# Reading a nanobody's interface with a DUF1465 protein

Target, a DUF1465 family protein from an Alphaproteobacteria bacterium: MARLLLDRTFDEILDLLVEARDCATAMRRRPVARRIGVAEIRASSEALRVTSRLTHAMAWVMVQKAVHAGEITPEEASAEEHRLGGQSVCLTEAEAEMLADLPPRLDSLLTRSLAIYRRIERLDRLREAHLSS

Starting binder, a nanobody (VHH): QVQLQESGGGLVQAGGSLRLSCAAAGRTFDIFVVGWFRQAPGKEREFVGTMFWLIGKTYYADSVKGRFIISRDNAKNTVYLQMNSLKPEDTAVYYCAAKDLSVRSGDLYDYWGQGTQVTVSS

This is the structural model for those sequences.
């Protein structure tokens, strides 16, 4: 993967991680009674899903950047533990009606975090296919 | 300013164990990832292991896998490196490093500790 694409992807994920943190902080400032309802429990679960997506994607990107920095070899980076992880949580999407009460910022983060996760998933598959050929 | 400080290094016989600690001093920061590195005299810095804070996922260099364990104590805001079955080739200065979500930088890690010496005698 080209170094410039990695740098832009790293920055994009970092920006979303910061935004997800800010969103979670705002959610915690709500009164306790609002935080224990079914809708608020779902919002907390979805915020965790956003963070999981971005963290797994960043872990993958950081391994690739370490290769470009000469800190690890491409062979070390091809190990199974360095493949994109978290698919069972990260590829899950809730039904639209179950998410109707989400803060708009969280809804936007859900869309954008999934898009990034799927982009990294495609890059991970392409790298695996290249190494196998 | 955030300062990382390693502790727990020292001299140990081969086959022994040590636990290193990495603690932050100064302002609180949003830990995203913590890495452990080591450098023996005359060699390049070597990756040892890393932990992604929120998902608990850890990665280890092949040379330490199964012997070293990264863990954390959220109450103390501290990361540990448990080193078991130590070998003379584990002798090095050990560094912790951290990525802070509030620092806008392209670097993989924003802060580095000063290092702690680990010496494994035969």
């Amino acid at each position: 993967m080209a170094r410039l694409l990695l740098d832009r992807t790293f920055d994009e994920i970092l920006d979303l991680l910061v935004e997800a943190r800010d969103c979670a902080t705002a959610m915690r400032r709500r009164p306790v009674a609002r935080r224990i309802g079914v809708a608020e429990i779902r919002a907390s679960s979805e915020a965790l899903r956003v963070t999981s997506r971005l963290t797994h994607a960043m872990a993958w990107v950081m391994v690739q950047k370490a290769v470009h920095a000469g800190e690890i070899t491409p062979e070390e980076a091809s190990a199974e533990e360095h493949r994109l992880g978290g698919q069972s949580v990260c590829l899950t999407e809730a039904e639209a009606e179950m998410l109707a009460d989400l803060p708009p910022r969280l809804d936007s983060l859900l869309t954008r975090s999934l898009a990034i996760y799927r982009r990294i998933e495609r890059l991970d598959r392409l790298r695996e296919a290249h190494l196998s050929s | 300013q955030v300062q990382l400080q390693e502790s727990g290094g020292g001299l140990v016989q081969a086959g022994g164990s040590l636990r290193l600690s990495c603690a932050a001093a100064g302002r609180t920061f949003d830990i995203f990832v913590v890495g452990w590195f080591r450098q023996a005299p005359g060699k390049e810095r070597e990756f040892v292991g890393t932990m992604f804070w929120l998902i608990g996922k850890t990665y280890y260099a092949d040379s330490v896998k199964g012997r070293f364990i990264i863990s954390r104590d959220n109450a103390k805001n501290t990361v540990y490196l448990q080193m078991n079955s130590l070998k003379p080739e584990d002798t090095a200065v050990y560094y912790c490093a951290a990525k802070d979500l509030s620092v806008r930088s392209g670097d993989l890690y924003d802060y580095w500790g000063q290092g702690t010496q680990v010496t494994v005698s035969s």

The site is mostly helical. Hydrophobic target residues, including F10, L14, L17, V18, M58 and M62, lie alongside charged ones such as D7, D11, D15, R21, K65 and E81.

Residues are numbered sequentially along each chain, not by an antibody scheme. All structures and binding effects here are computed predictions, not experimental findings. Each design modifies the running best, initially the starting binder, and is compared with it.

## CDR3 and CDR1 along the helices

Binder R104, in CDR3, forms a salt bridge with target D15. Does R104G damage the interface?

Prediction: Yes, binding likely suffers, and R104 stays. The variant cannot be placed reliably on the target, so its contacts are unknown. Glycine removes the positive charge and loosens the backbone, either of which could be costly.

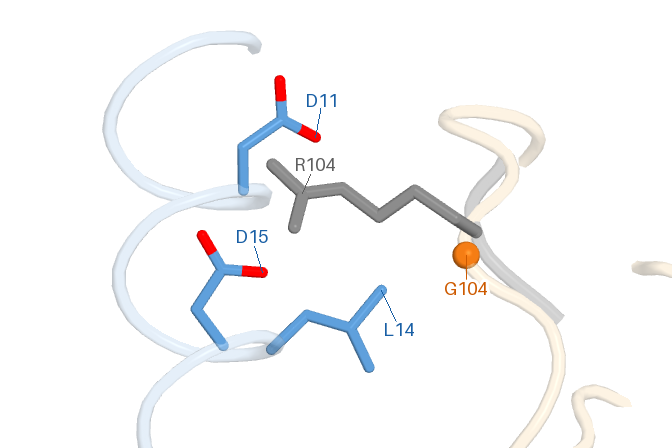
R104G near target D11, L14 and D15, with the old side chain in gray, the new residue in orange and target residues in blue. Here and below, any dashes link polar atoms that lie close in one sampled model; the discussion ignores those that don't recur across predictions.

Binder F32, in CDR1, rests against target L17, T55 and M58. Does F32L make this a better binder?

Prediction: Yes, it is expected to, and this becomes the running best. L32 keeps target L17 and M58 but gives up T55. A smaller, branched hydrophobic side chain may fit here more comfortably than a ring.

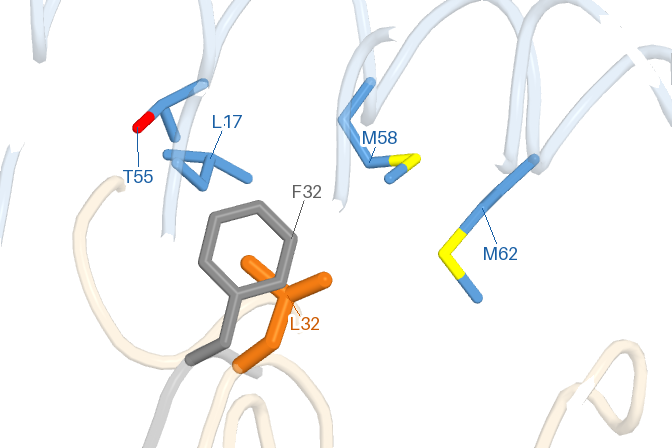
F32L beside target L17, T55, M58 and M62.

Binder L108, in CDR3, lies against target M62 and K65. Is the L108P variant a weaker or stronger partner?

Prediction: Stronger, as modelled, and the change is kept. P108 only grazes target F10 and M62, while binder R104 gains a salt bridge with target D11. Proline restricts the backbone, so the benefit may come from loop shape.

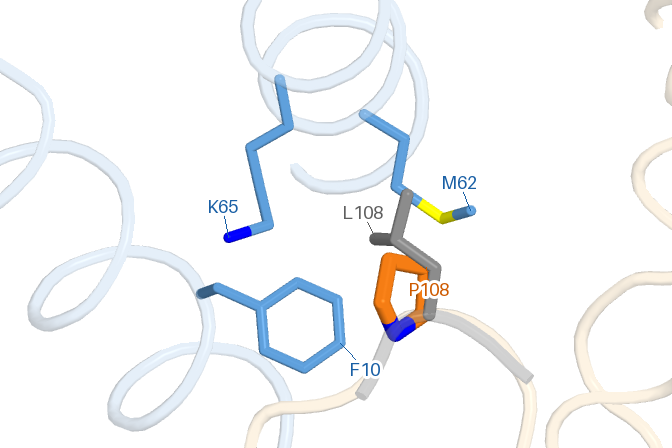
L108P beside target F10, M62 and K65.

In CDR3, binder L101 contacts target L17, and binder G106 brushes target F10, D11 and K65. How does L101I/G106N change affinity?

Prediction: It is predicted to raise it, and both changes carry forward. I101 spans target L14, L17 and V18. N106 rests on target D7 and hydrogen-bonds to its backbone, as well as to target D11 and K65. Binder S102 also gains a hydrogen bond to target R21. Broader packing and new polar contacts could both help, but this design cannot separate them.

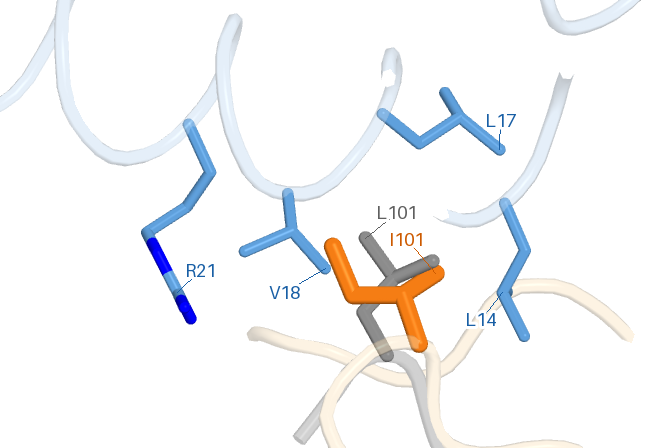
L101I beside target L14, L17, V18 and R21.

Binder L32 sits against target L17 and M58. Is L32D worth pursuing for binding?

Prediction: No, computed binding is far worse, and L32 stays. D32 makes no lasting contact. Binder D30 loses its salt bridge with target R21, and binder F52 leaves target M58, although CDR3 picks up contacts. A carboxylate probably pays heavily for shedding water beside hydrophobic residues.

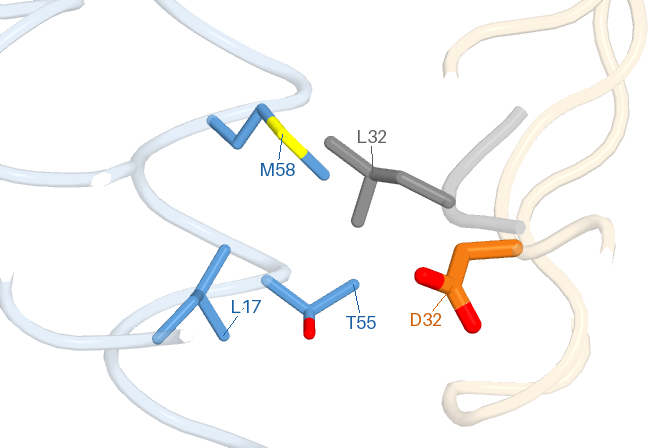
L32D near target L17, T55 and M58.

Binder L32 touches target L17 and M58, binder I101 covers target L14, L17 and V18, and binder N106 bonds to target D7, D11 and K65. Does L32Y/I101W/N106S bind less well than the running best?

Prediction: Yes, far less well in the model, so none is kept. W101 reaches target F10, L14, L17 and M58, but Y32 and S106 hold no steady contact, and binder D30 and S102 lose their bonds to target R21. Crowding by the larger rings and loss of the asparagine may both contribute.

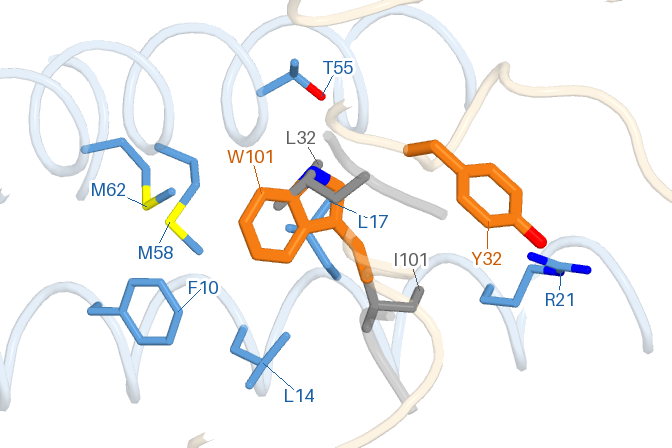
I101W and L32Y with target residues including F10, L14, L17 and M58.

## CDR3 around target D7, F10 and D11

Binder N106 hydrogen-bonds to target D7, D11 and K65. Binder Y109 skims target M62, while F29, in CDR1, has no stable target contact. Does F29M/N106Y/Y109F damage the interface?

Prediction: Yes, predicted binding suffers greatly, and the design is dropped. Y106 leans on target D7 and D11 without the hydrogen bonds, and neither M29 nor F109 holds onto the target. Binder F47, Y59 and S102 lose contacts with target E71, V63 and R21, respectively. Losing the amide is a plausible cause, though no change is isolated.

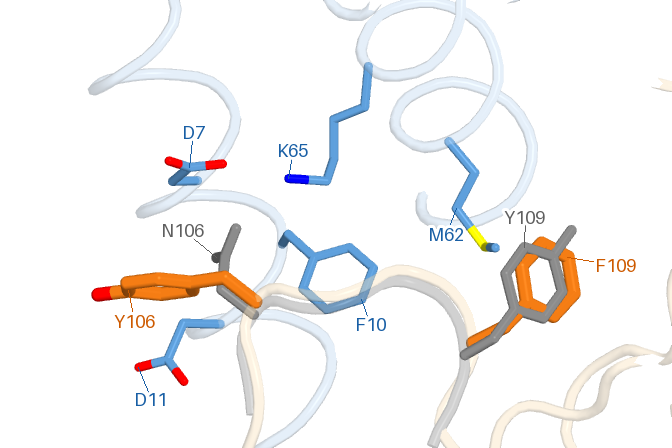
N106Y and Y109F with target D7, F10, D11, M62 and K65.

Is the N106K variant, which replaces only that binder asparagine and its links to target D7, D11 and K65, a weaker or stronger partner?

Prediction: Weaker, by computation, so N106 stays. K106 still touches target D7, but the hydrogen bonds disappear. Despite the nearby acids, a short amide that both donates and accepts hydrogen bonds seems more suitable than a long, positive side chain.

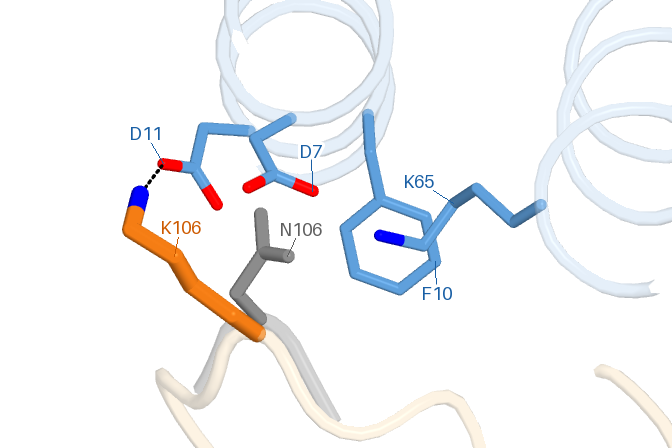
N106K beside target D7, F10, D11 and K65.

Binder S105 lightly touches target F10, D11 and L14. How does S105R change affinity?

Prediction: It probably leaves modelled affinity about the same, and is not adopted. R105 only brushes target F10 and L14 and forms no salt bridge. Binder S102 loses its hydrogen bond to target R21, suggesting that bond is dispensable.

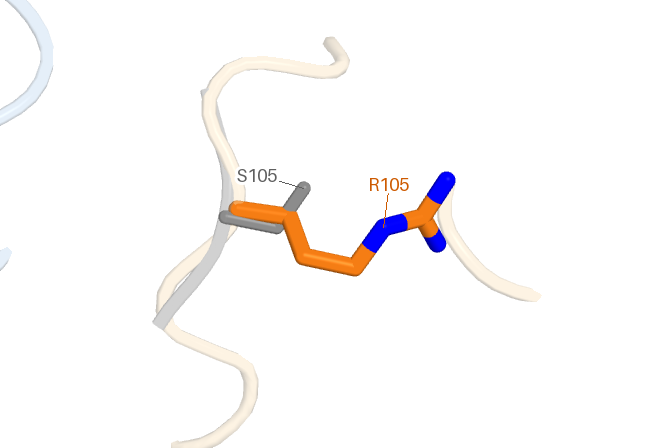
S105R, with no target residue near enough to be drawn.

Given the same glancing contacts of binder S105, is S105T worth pursuing?

Prediction: Not for binding, which is expected to stay about level, so serine remains. T105 skims target F10, D11 and L14, and its added methyl apparently finds little to grip. Binder F47 and Y59 lose contact with target I72 and H82, respectively, at no evident cost.

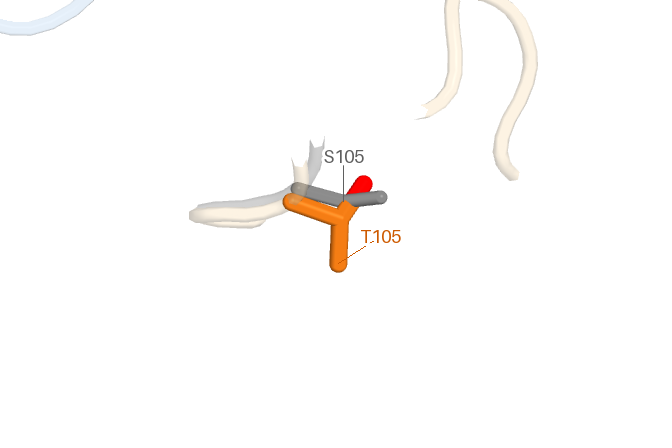
S105T, with no target residue within drawing range.

Binder K99, in CDR3, lies against target F10 and L14. Does K99M bind less well than the running best?

Prediction: Yes, it is computed to bind far less well, and K99 stays. M99 touches target F10 and M58, and binder P108 settles against target M62. Binder L32 loses target L17, while binder S102 and N106 lose hydrogen bonds to target R21 and the D7 backbone, respectively. Lysine may help position the loops in a way that methionine cannot.

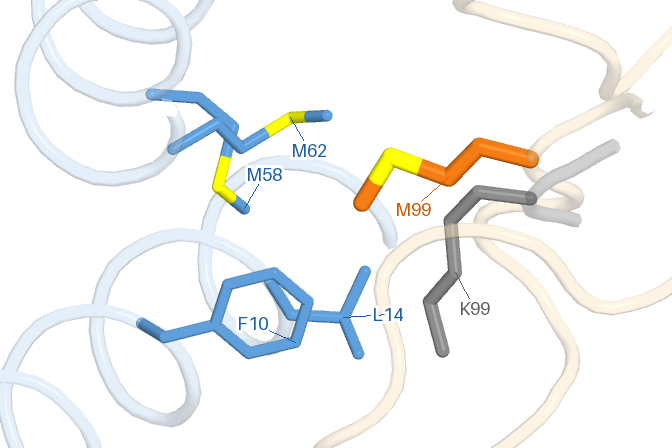
K99M beside target F10, L14, M58 and M62.

Binder R104 pairs with target D15, and binder N106 bonds to target D7, D11 and K65. Does R104V/N106S damage the interface?

Prediction: Yes, binding is expected to suffer, and neither change is kept. V104 has no lasting contact, and S106 merely grazes target F10, D11 and K65. The missing salt bridge and hydrogen bonds probably explain the loss, consistent with the single changes at these positions.

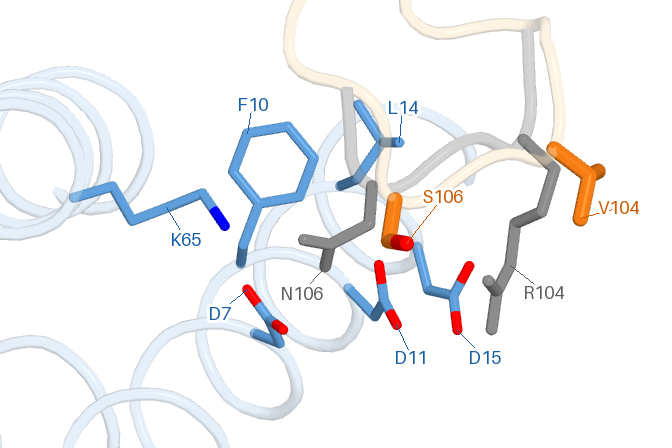
R104V and N106S with target residues including D7, D11, D15 and K65.

Binder S105 sits loosely beside target F10, D11 and L14. Does S105L make this a better binder?

Prediction: No, modelled binding is much the same, and the running best stands. L105 scarcely reaches target F10 and L14, while binder R104 adds packing against target D15. Position 105 seems too peripheral for its chemistry to matter much.

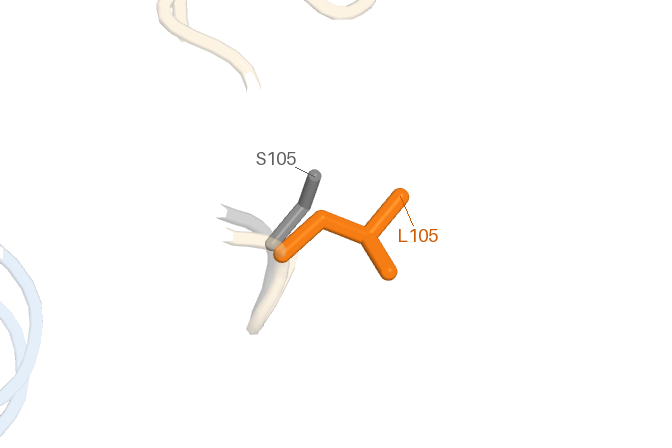
S105L, with no target residue close enough to appear.

## CDR2 and the neighbouring loops

Binder K57, in CDR2, hydrogen-bonds to the backbone of target E81. Binder L32 contacts target L17 and M58, and binder N106 bonds to target D7, D11 and K65. Is L32F/K57R/N106K a weaker or stronger partner?

Prediction: Much weaker in the model, and it is set aside. F32 and R57 preserve their predecessors' contacts. K106 touches target D7 and makes a backbone hydrogen bond with target K65, but the bonds to D7 and D11 vanish, as does binder S102's bond to target R21. Earlier comparisons suggest F32 and K106 both hurt, while the effect of R57 alone is unknown.

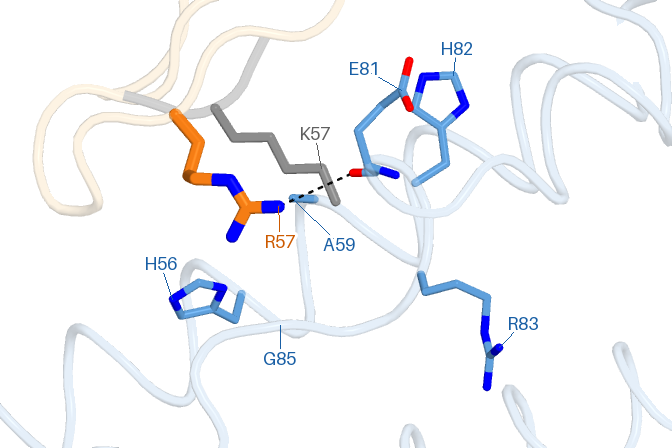
K57R with target residues including H56, A59, E81 and H82.

In CDR2, binder F52 rests on target M58, A59 and M62, while binder W53 has no steady contact. Binder S105 brushes target F10, D11 and L14. How does F52L/W53L/S105T change affinity?

Prediction: It raises predicted affinity, and all three changes are kept. Their own contacts are unchanged and do not explain the gain. Binder K57 gains a hydrogen bond to target H82, binder Y59 trades H82 for target M62, and binder D62 meets target T73. Smaller CDR2 side chains may let this flank settle differently, but no single change can be credited.

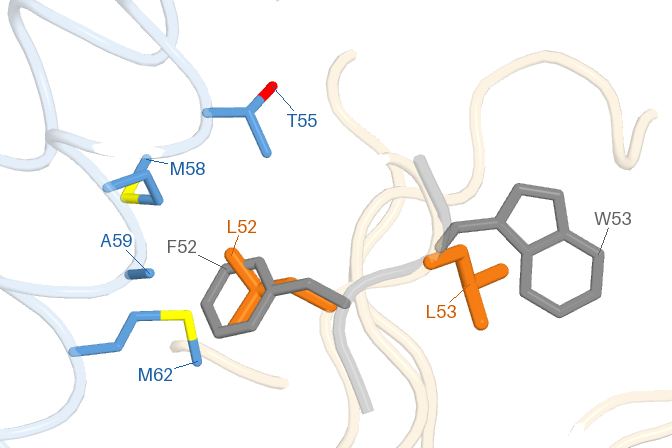
F52L and W53L with target T55, M58, A59 and M62.

## The whole interface

The best design carries F32L/F52L/W53L/L101I/S105T/G106N/L108P. It is predicted to bind far better than the starting binder, with a confidently modelled interface.

Its sequence: QVQLQESGGGLVQAGGSLRLSCAAAGRTFDILVVGWFRQAPGKEREFVGTMLLLIGKTYYADSVKGRFIISRDNAKNTVYLQMNSLKPEDTAVYYCAAKDISVRTNDPYDYWGQGTQVTVSS

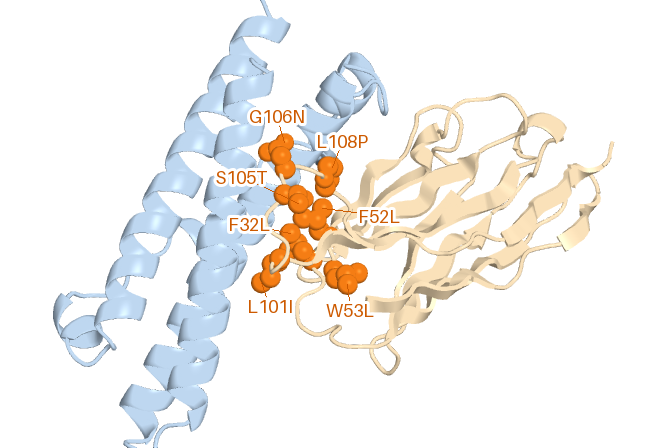
The final complex, with the target pale blue, the binder pale orange and side chains that differ from the start as orange spheres.

The predictions favor medium-sized aliphatic side chains on the hydrophobic surface: binder L32 on target L17 and M58 and, from combined changes, binder I101 on target L14, L17 and V18 and binder L52 on target M58, A59 and M62. They also favor proline at binder position 108 and lysine at 99.

Around that surface, they favor matched polar partners: binder N106 with target D7, D11 and K65, and binder R104 with target D15. The best design also retains salt bridges from binder D30 to target R21 and from binder K65 to target E81.

Binder position 105 tolerates varied side chains. The predictions argue against aspartate at 32, large rings at 32 and 101 together, and the replacements tried for K99, R104 and N106.